# Binder variants against the head tail connector

The target was the head tail connector.

Target sequence: MLTLDRFKLYARIDHADEDELIESLIRAADTAVRDMTGKEPPSDSDELFDTAVLQLTAHWYENRTPVTDTSVTQVPFTVQTLLNHIALSGRYPEKEGLNGADQ

Starting binder sequence: LRFPVDMILAIVRSDPDIDLDPLRQYLRRGARENALADGKSEREARYAARLIDRAARRVRRILAAQ

This is the structural model for those sequences.
Amino acid sequence: MLTLDRFKLYARIDHADEDELIESLIRAADTAVRDMTGKEPPSDSDELFDTAVLQLTAHWYENRTPVTDTSVTQVPFTVQTLLNHIALSGRYPEKEGLNGADQ
Amino acid sequence: LRFPVDMILAIVRSDPDIDLDPLRQYLRRGARENALADGKSEREARYAARLIDRAARRVRRILAAQ
């Protein structure tokens, strides 16, 4: 999973003034990637999934768009590409908890 | 340049059957079109496409070093 420290290293943030905000954005981005793709990561350290979460977090951090609003915020081309690739890949298990029913 | 490089790396590493050159051409076109749709000039759109080319070259170097 993407951590606060990994995000701060990638974004070159060397202070702690916004740690709570960034943690909230990471959690929101992780949920958003799962919801938008309908997929779950195949392991705790999936490079493609973590890159999508990281870049979406970075996008929101720079724009600070409210996550709780159901906004159709345009995401950067790179993020859109990552999400589309995850969604169409057969290597990713379907997101559990859509309804939780047995088949 | 980090975002495009990391994106292409993540795609290629997660799907080793992907051919990098068709992927580059697709992404290059997409980046240009996205910039134009976002109101950028033709010069800015060409620059966005060239960033994809540069990123793909860097990815090739990284993969060749493995």

All structures and outcomes here were computed rather than measured, and real binding may differ.

## 1. F3E+N34F

F3E+N34F left the binder's predicted hold on the target far tighter than that of the starting design, which could not be placed reliably. In binder helix 1, E3 lay against target Q55 and T78 and made a backbone hydrogen bond to Q55, despite the like charge of target E62 nearby. In helix 2, F34 rested on target P76, F77 and Q80, a largely nonpolar patch that plausibly suited a ring better than an amide. Neither edit was tested alone, and both were carried forward.

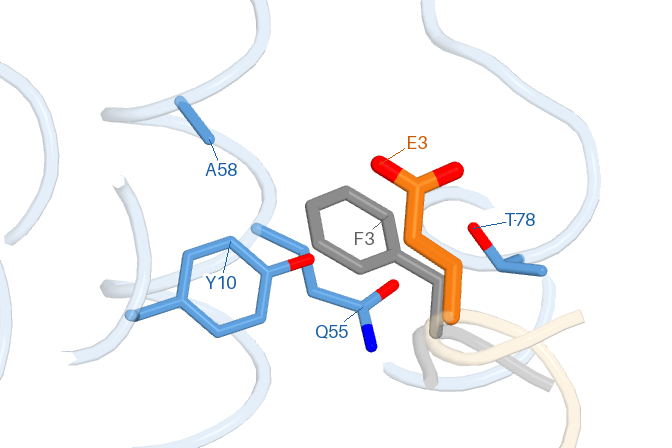
F3E beside target Y10, Q55, A58 and T78, with the old side chain gray, the new one orange and target residues blue. Only one of the repeated predictions is pictured each time, with dashes for its possible hydrogen bonds; the text goes by what most predictions agree on, which may be fewer bonds.

## 2. E3T+M7H

Had E3T+M7H been adopted, the target would have been held far more weakly, according to the prediction. The variant had no dependable placement. Binder E3 had bonded to target Q55, while M7, a turn further along helix 1, had lain across target T78, T81 and L82. A rigid, polar histidine may have fitted that surface less well than flexible methionine, although E3T could also have contributed.

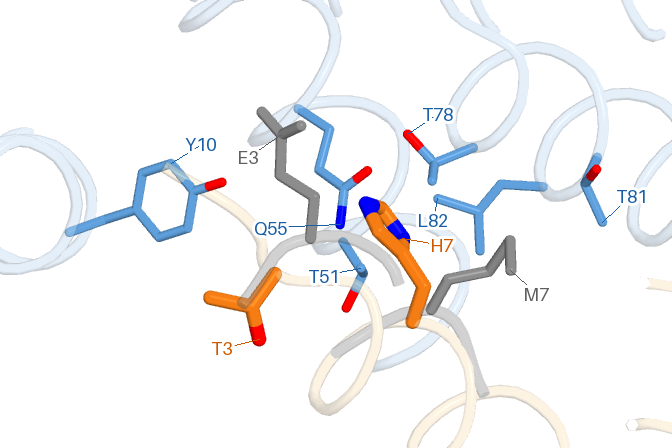
E3T+M7H laid onto the earlier design's pose, near target Q55, T78, T81 and L82.

## 3. R2Y+I11R+S14L

With R2Y+I11R+S14L, predicted binding deteriorated sharply against the best design so far, and the edits were dropped. All three lay in helix 1, where binder R2 had hydrogen-bonded to the backbone of target Y10, I11 had touched target H85, and S14 had met target L48. No trustworthy complex remained. A charge at a nonpolar contact, or extra bulk in place of serine, might have disturbed the fit.

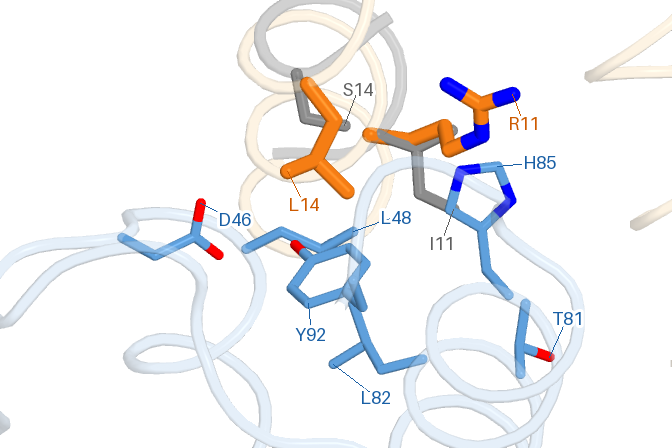
I11R and S14L laid onto the earlier design's pose, near target L48, L82 and H85.

## 4. A10L+F34N

According to the structural model, A10L+F34N greatly decreased binding, so it was not kept. Binder A10, in helix 1, had sat against target L48 and T51, where leucine may have lacked room. F34N also removed the ring that had covered target P76, F77 and Q80. Either change could explain why the binder no longer had a reliable position.

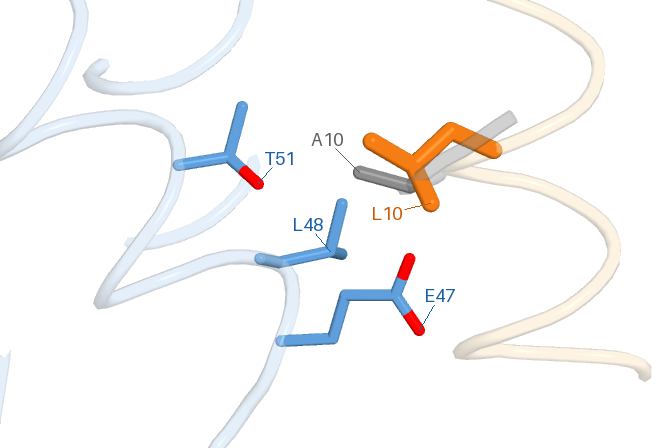
A10L beside target E47, L48 and T51.

## 5. M7F+D17S

Judged against the best design so far, the M7F+D17S variant's predicted hold was far looser, and it was set aside. Its placement was too uncertain to assign contacts. Binder D17, in a loop, had made no consistent contact, so suspicion fell on M7F, without proof. Phenylalanine is hydrophobic too, but its stiff ring may not have followed target T78, T81 and L82 as methionine did.

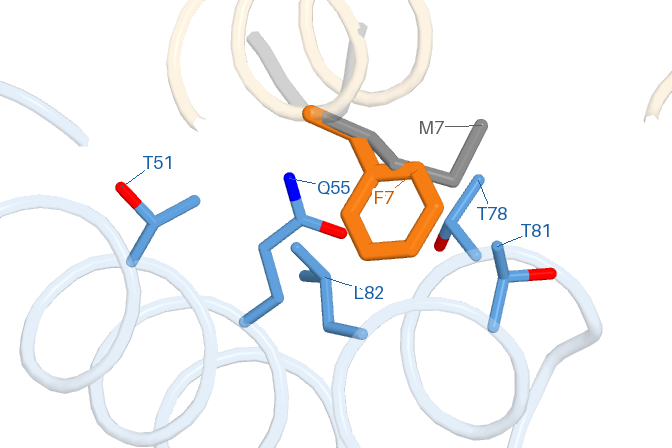
M7F laid onto the earlier design's pose, near target T78, T81 and L82.

## 6. R2H+F34N

R2H+F34N left the modelled hold far looser than in the best design so far and was discarded. Binder R2 had bonded to the backbone of target Y10, and F34 had lain over target P76 and F77, but the variant found no clear seat. As in variant 4, this was consistent with a need for the ring, though a second edit again clouded the reading.

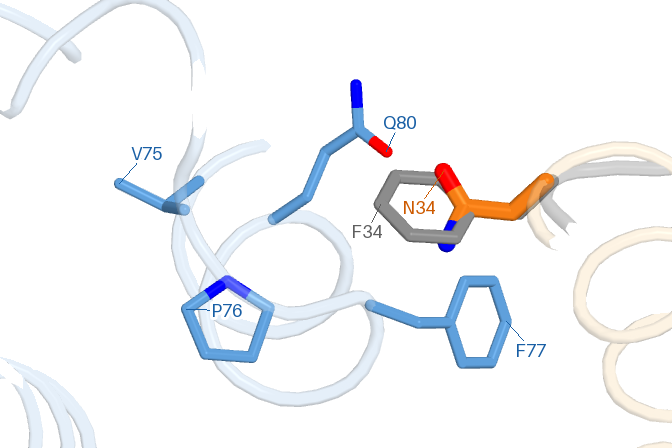
F34N laid onto the earlier design's pose, near target V75, P76, F77 and Q80.

## 7. R2V+M7S

With R2V+M7S adopted, the target was expected to be held far more weakly, so the best design so far stood. No convincing bound arrangement emerged. Serine at binder position 7 was probably too short and polar to cover target T78, T81 and L82. Valine removed the like-charge pairing of binder R2 with target R12, but any benefit was invisible in this combination.

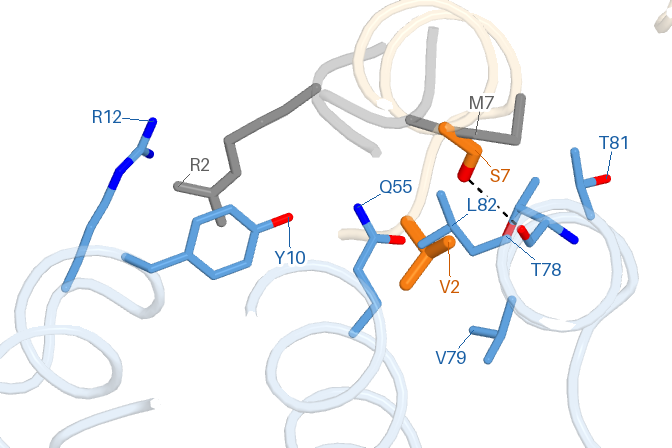
R2V+M7S beside target Y10, R12, T78, T81 and L82.

## 8. A10V+F34Q

With A10V+F34Q, computed binding fell far below that of the best design so far, and neither edit was retained. The binder could not be positioned with confidence. Glutamine lacks the aromatic face that binder F34 had offered target P76 and F77. Branched valine favors helices less than alanine and may also have crowded target L48 and T51.

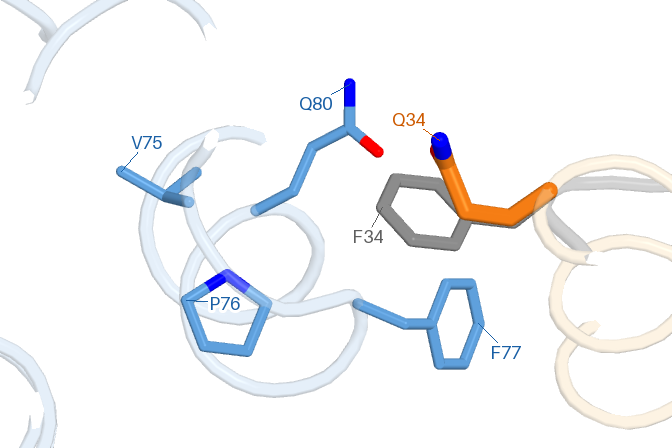
F34Q laid onto the earlier design's pose, near target V75, P76, F77 and Q80.

## 9. R2Y+E3H

In the model, R2Y+E3H decreased binding, and it was not carried forward. Binder Y2 only grazed target Y10, and H3 only grazed target Y10 and Q55, without the hydrogen bonds that R2 and E3 had made. Binder L1 gained contact with target Y10, A11 and E62. That gain, and relief from like charges near target R12 and E62, apparently did not offset the losses.

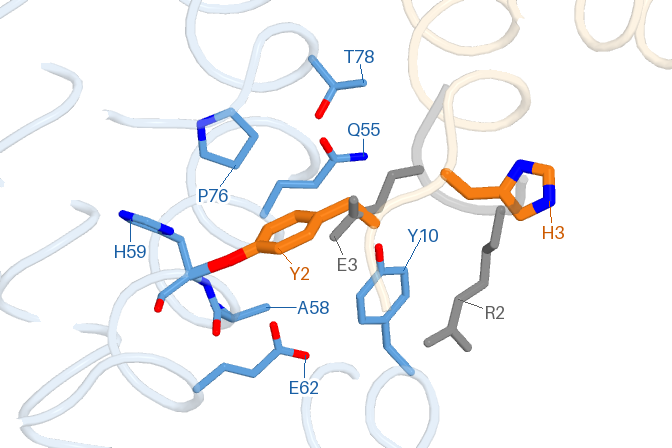
R2Y+E3H beside target Y10, Q55, A58 and E62.

## 10. D15E+L23Y+D38S

Compared with the best design so far, D15E+L23Y+D38S had a firmer predicted hold, and all three edits were kept. In binder helix 2, L23 had made no lasting contact, whereas Y23 leaned on target H85 and hydrogen-bonded to it. Tyrosine's ring and hydroxyl plausibly suited an aromatic, polar histidine, though this edit was not isolated.

In the binder loop, D15E exchanged a salt bridge with target R91 for a faint contact with H85. Binder S38 skimmed target Q74 just as D38 had, and the unchanged I11 gained contact with target L82.

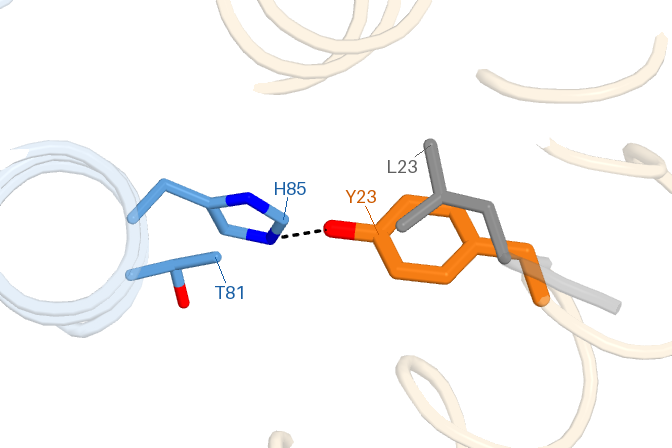
L23Y beside target T81 and H85.

## 11. R2I+E3Q+I11Y

R2I+E3Q+I11Y left the predicted hold much looser than in the best design so far and was rejected. The complex became uncertain. Binder I11 had fitted against target L82 and H85, where tyrosine may have been too large. The other edits removed like charges near target R12 and E62, but also replaced residues bonded to target Y10 and Q55, so the cause stayed unresolved.

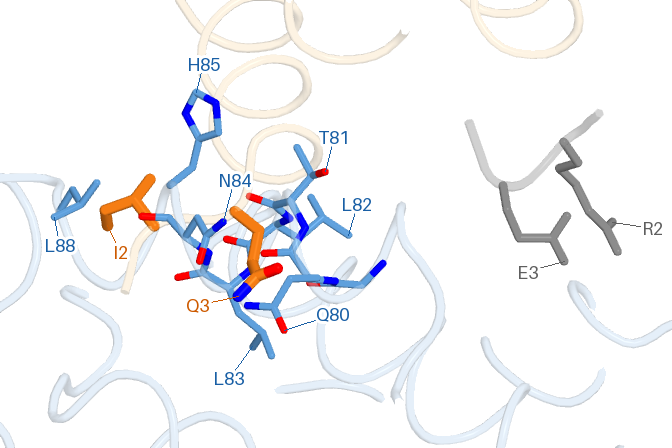
R2I and E3Q laid onto the earlier design's pose, with target residues including T81, L82 and H85.

## 12. D6L+S38T

Adopting D6L+S38T would have weakened the predicted hold, so both edits were left behind. Binder D6, in helix 1, had lightly brushed target Y10, T51 and Q55, while L6 settled against Y10. Binder T38 likewise made fuller contact with target Q74 than S38 had. These closer contacts did not explain the decline.

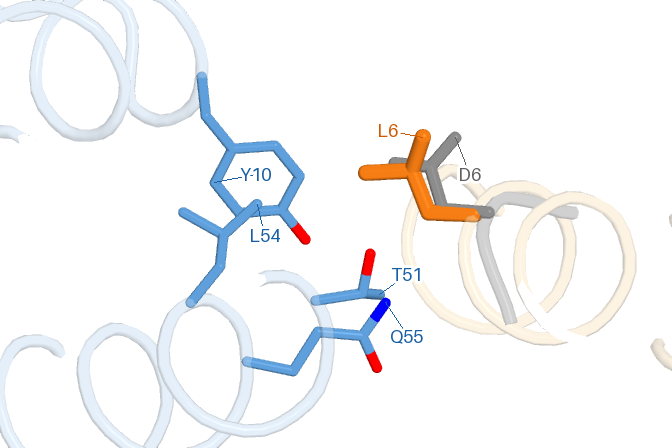
D6L beside target Y10, T51, L54 and Q55.

## 13. I11Q+S38Y

With I11Q+S38Y, modelled binding deteriorated greatly, and the best design so far was unchanged. The variant lacked a credible placement. Glutamine put a polar amide where binder I11 had met target L82 and H85, and tyrosine added a large ring where S38 had skimmed target Q74. Lost hydrophobic contact, crowding or both could have been responsible.

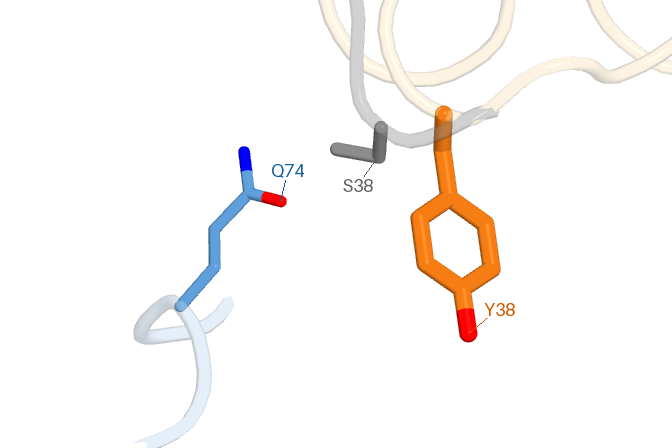
S38Y laid onto the earlier design's pose, near target Q74.

## 14. E3Y+Y47R

According to the structural model, E3Y+Y47R increased binding, and this became the best design so far. Binder Y3 kept the backbone hydrogen bond and contact with target Q55, and extended over target Y10 and A58. It also hydrogen-bonded to target E62, where E3 had presented a like charge. Nearby, binder D6 gained a hydrogen bond to target Y10.

Binder position 47, in helix 3, had no regular target contact before or after. Trading repulsion for a hydrogen bond and an aromatic surface was thus the likelier explanation, though the edits were not separated.

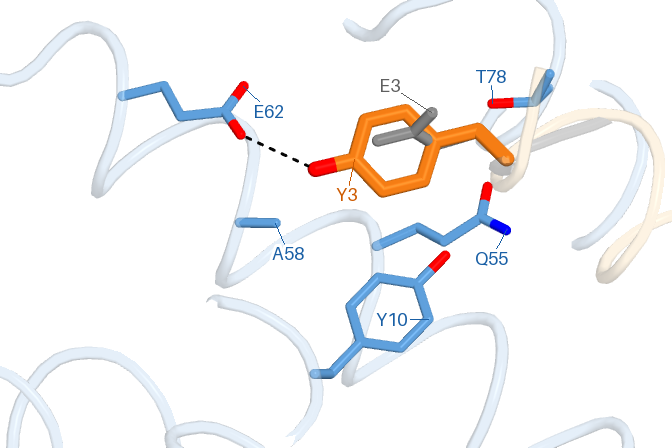
E3Y beside target Y10, Q55, A58, E62 and T78.

## 15. Y3P+P4L

Judged against the best design so far, Y3P+P4L had a far looser computed hold and was dropped. Binder P3 retained the backbone hydrogen bond to target Q55 but lost tyrosine's other interactions with target Y10, Q55, A58 and E62. The bond from binder D6 to target Y10 also disappeared. Binder L4 touched target T78 as P4 had, although shifting the proline may have altered the start of helix 1.

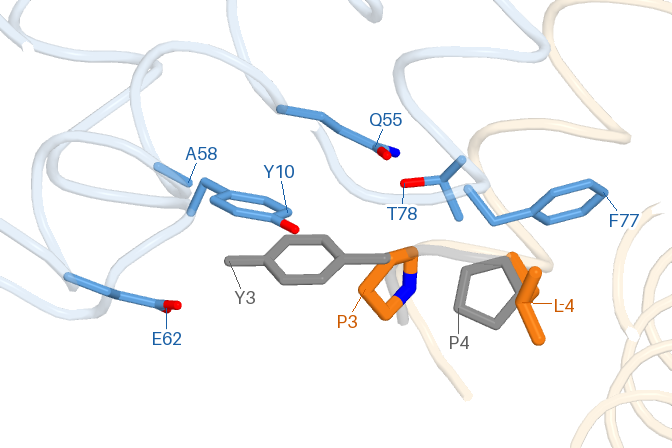
Y3P+P4L beside target Y10, Q55, A58, E62 and T78.

## 16. Y3P+D6E

Y3P+D6E left the predicted hold looser than in the best design so far and was not kept. Binder P3 again preserved only the backbone bond to target Q55. Binder E6 lay against target Y10 without the hydrogen bond of D6, while binder R13 gained a salt bridge to target E47. The drop was smaller than in variant 15, suggesting that P4L had added harm there or that D6E partly compensated here.

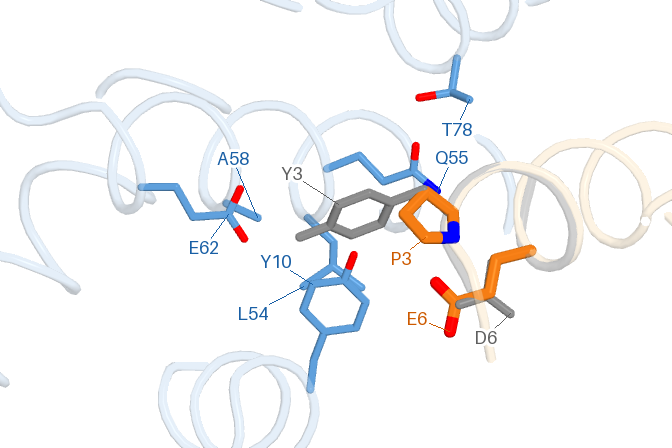
Y3P+D6E beside target Y10, Q55, A58 and E62.

## 17. M7Y+I11L

Had M7Y+I11L been taken forward, the target would have been held far more weakly in the model. No reliable complex was found. Binder M7 and I11 had formed a nonpolar ridge along target T78, T81, L82 and H85. As with the other replacements of M7, tyrosine may have lacked the slender, flexible shape required, though leucine's different branching could also have mattered.

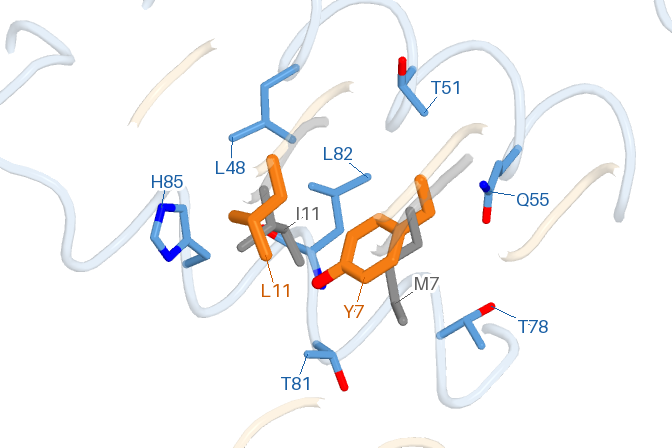
M7Y+I11L beside target T78, T81, L82 and H85.

## 18. R2S+D6E+S38N

With R2S+D6E+S38N, predicted binding dropped steeply from the best design so far, and the edits were discarded. Binder S2 lost what had become a marginal contact between R2 and target Y10. Binder E6 only brushed target Y10, T51 and Q55, perhaps being too long to reproduce aspartate's hydrogen bond, and N38 skimmed target Q74 as serine had. Binder Y3 gained contact with target T78, and R13 again paired with target E47. These modest changes did not account for so large a decline.

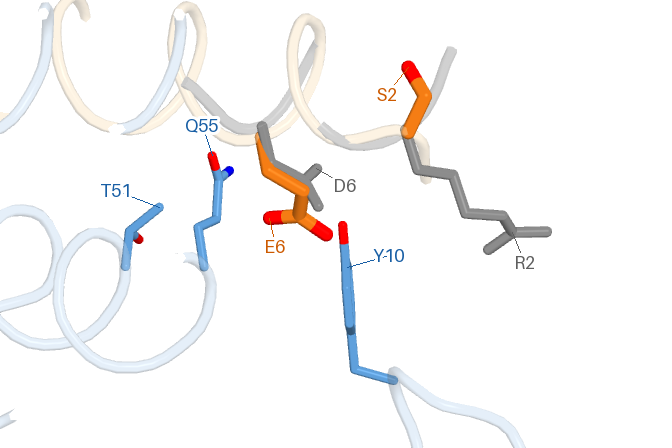
R2S and D6E beside target Y10, T51 and Q55.

## The final design

The best design overall was variant 14, which had a confidently modelled interface and far better predicted binding than the start. Its net edits were F3Y+D15E+L23Y+N34F+D38S+Y47R.

Final binder sequence: LRYPVDMILAIVRSEPDIDLDPYRQYLRRGAREFALASGKSEREARRAARLIDRAARRVRRILAAQ

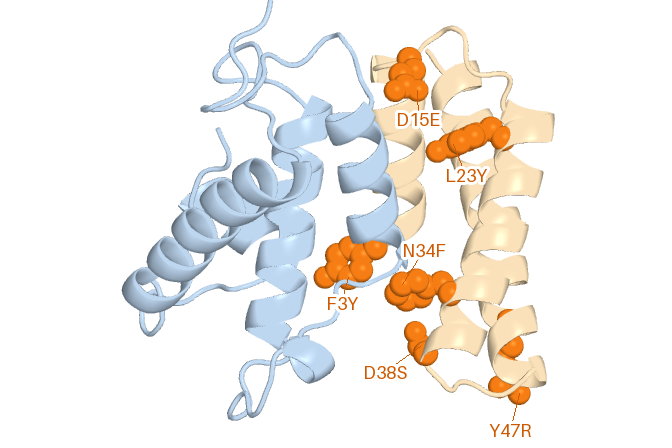
The whole final complex, with the target pale blue, the binder pale orange and side chains that differ from the start as orange spheres.

## What the target wanted from a binder

The predictions favored an interface carried by binder helices 1 and 2. At the start of helix 1, they preferred tyrosine at position 3, covering target Y10, Q55 and A58 and bonding to E62, with aspartate at 6 bonding to target Y10. Nonpolar side chains lined the same helix: P4 on target T78, flexible M7 on T78, T81 and L82, small A10 on L48 and T51, and I11 on L82 and H85. Beyond them, binder S14 and E15 hydrogen-bonded to target R91 and H85, respectively.

On helix 2, the predictions favored tyrosine at 23 against target H85 and phenylalanine at 34 against target Q74, P76 and F77. Binder L27 and A31 added nonpolar contact with target F77, and position 38 was best left as a small serine.

Because edits always came in groups, these preferences remained inferences. The predictions argued most consistently against replacing binder R2, M7 or I11, enlarging A10, or making position 34 polar. They also disfavored proline at 3, leucine or glutamate at 6, and probably a negative charge beside target E62.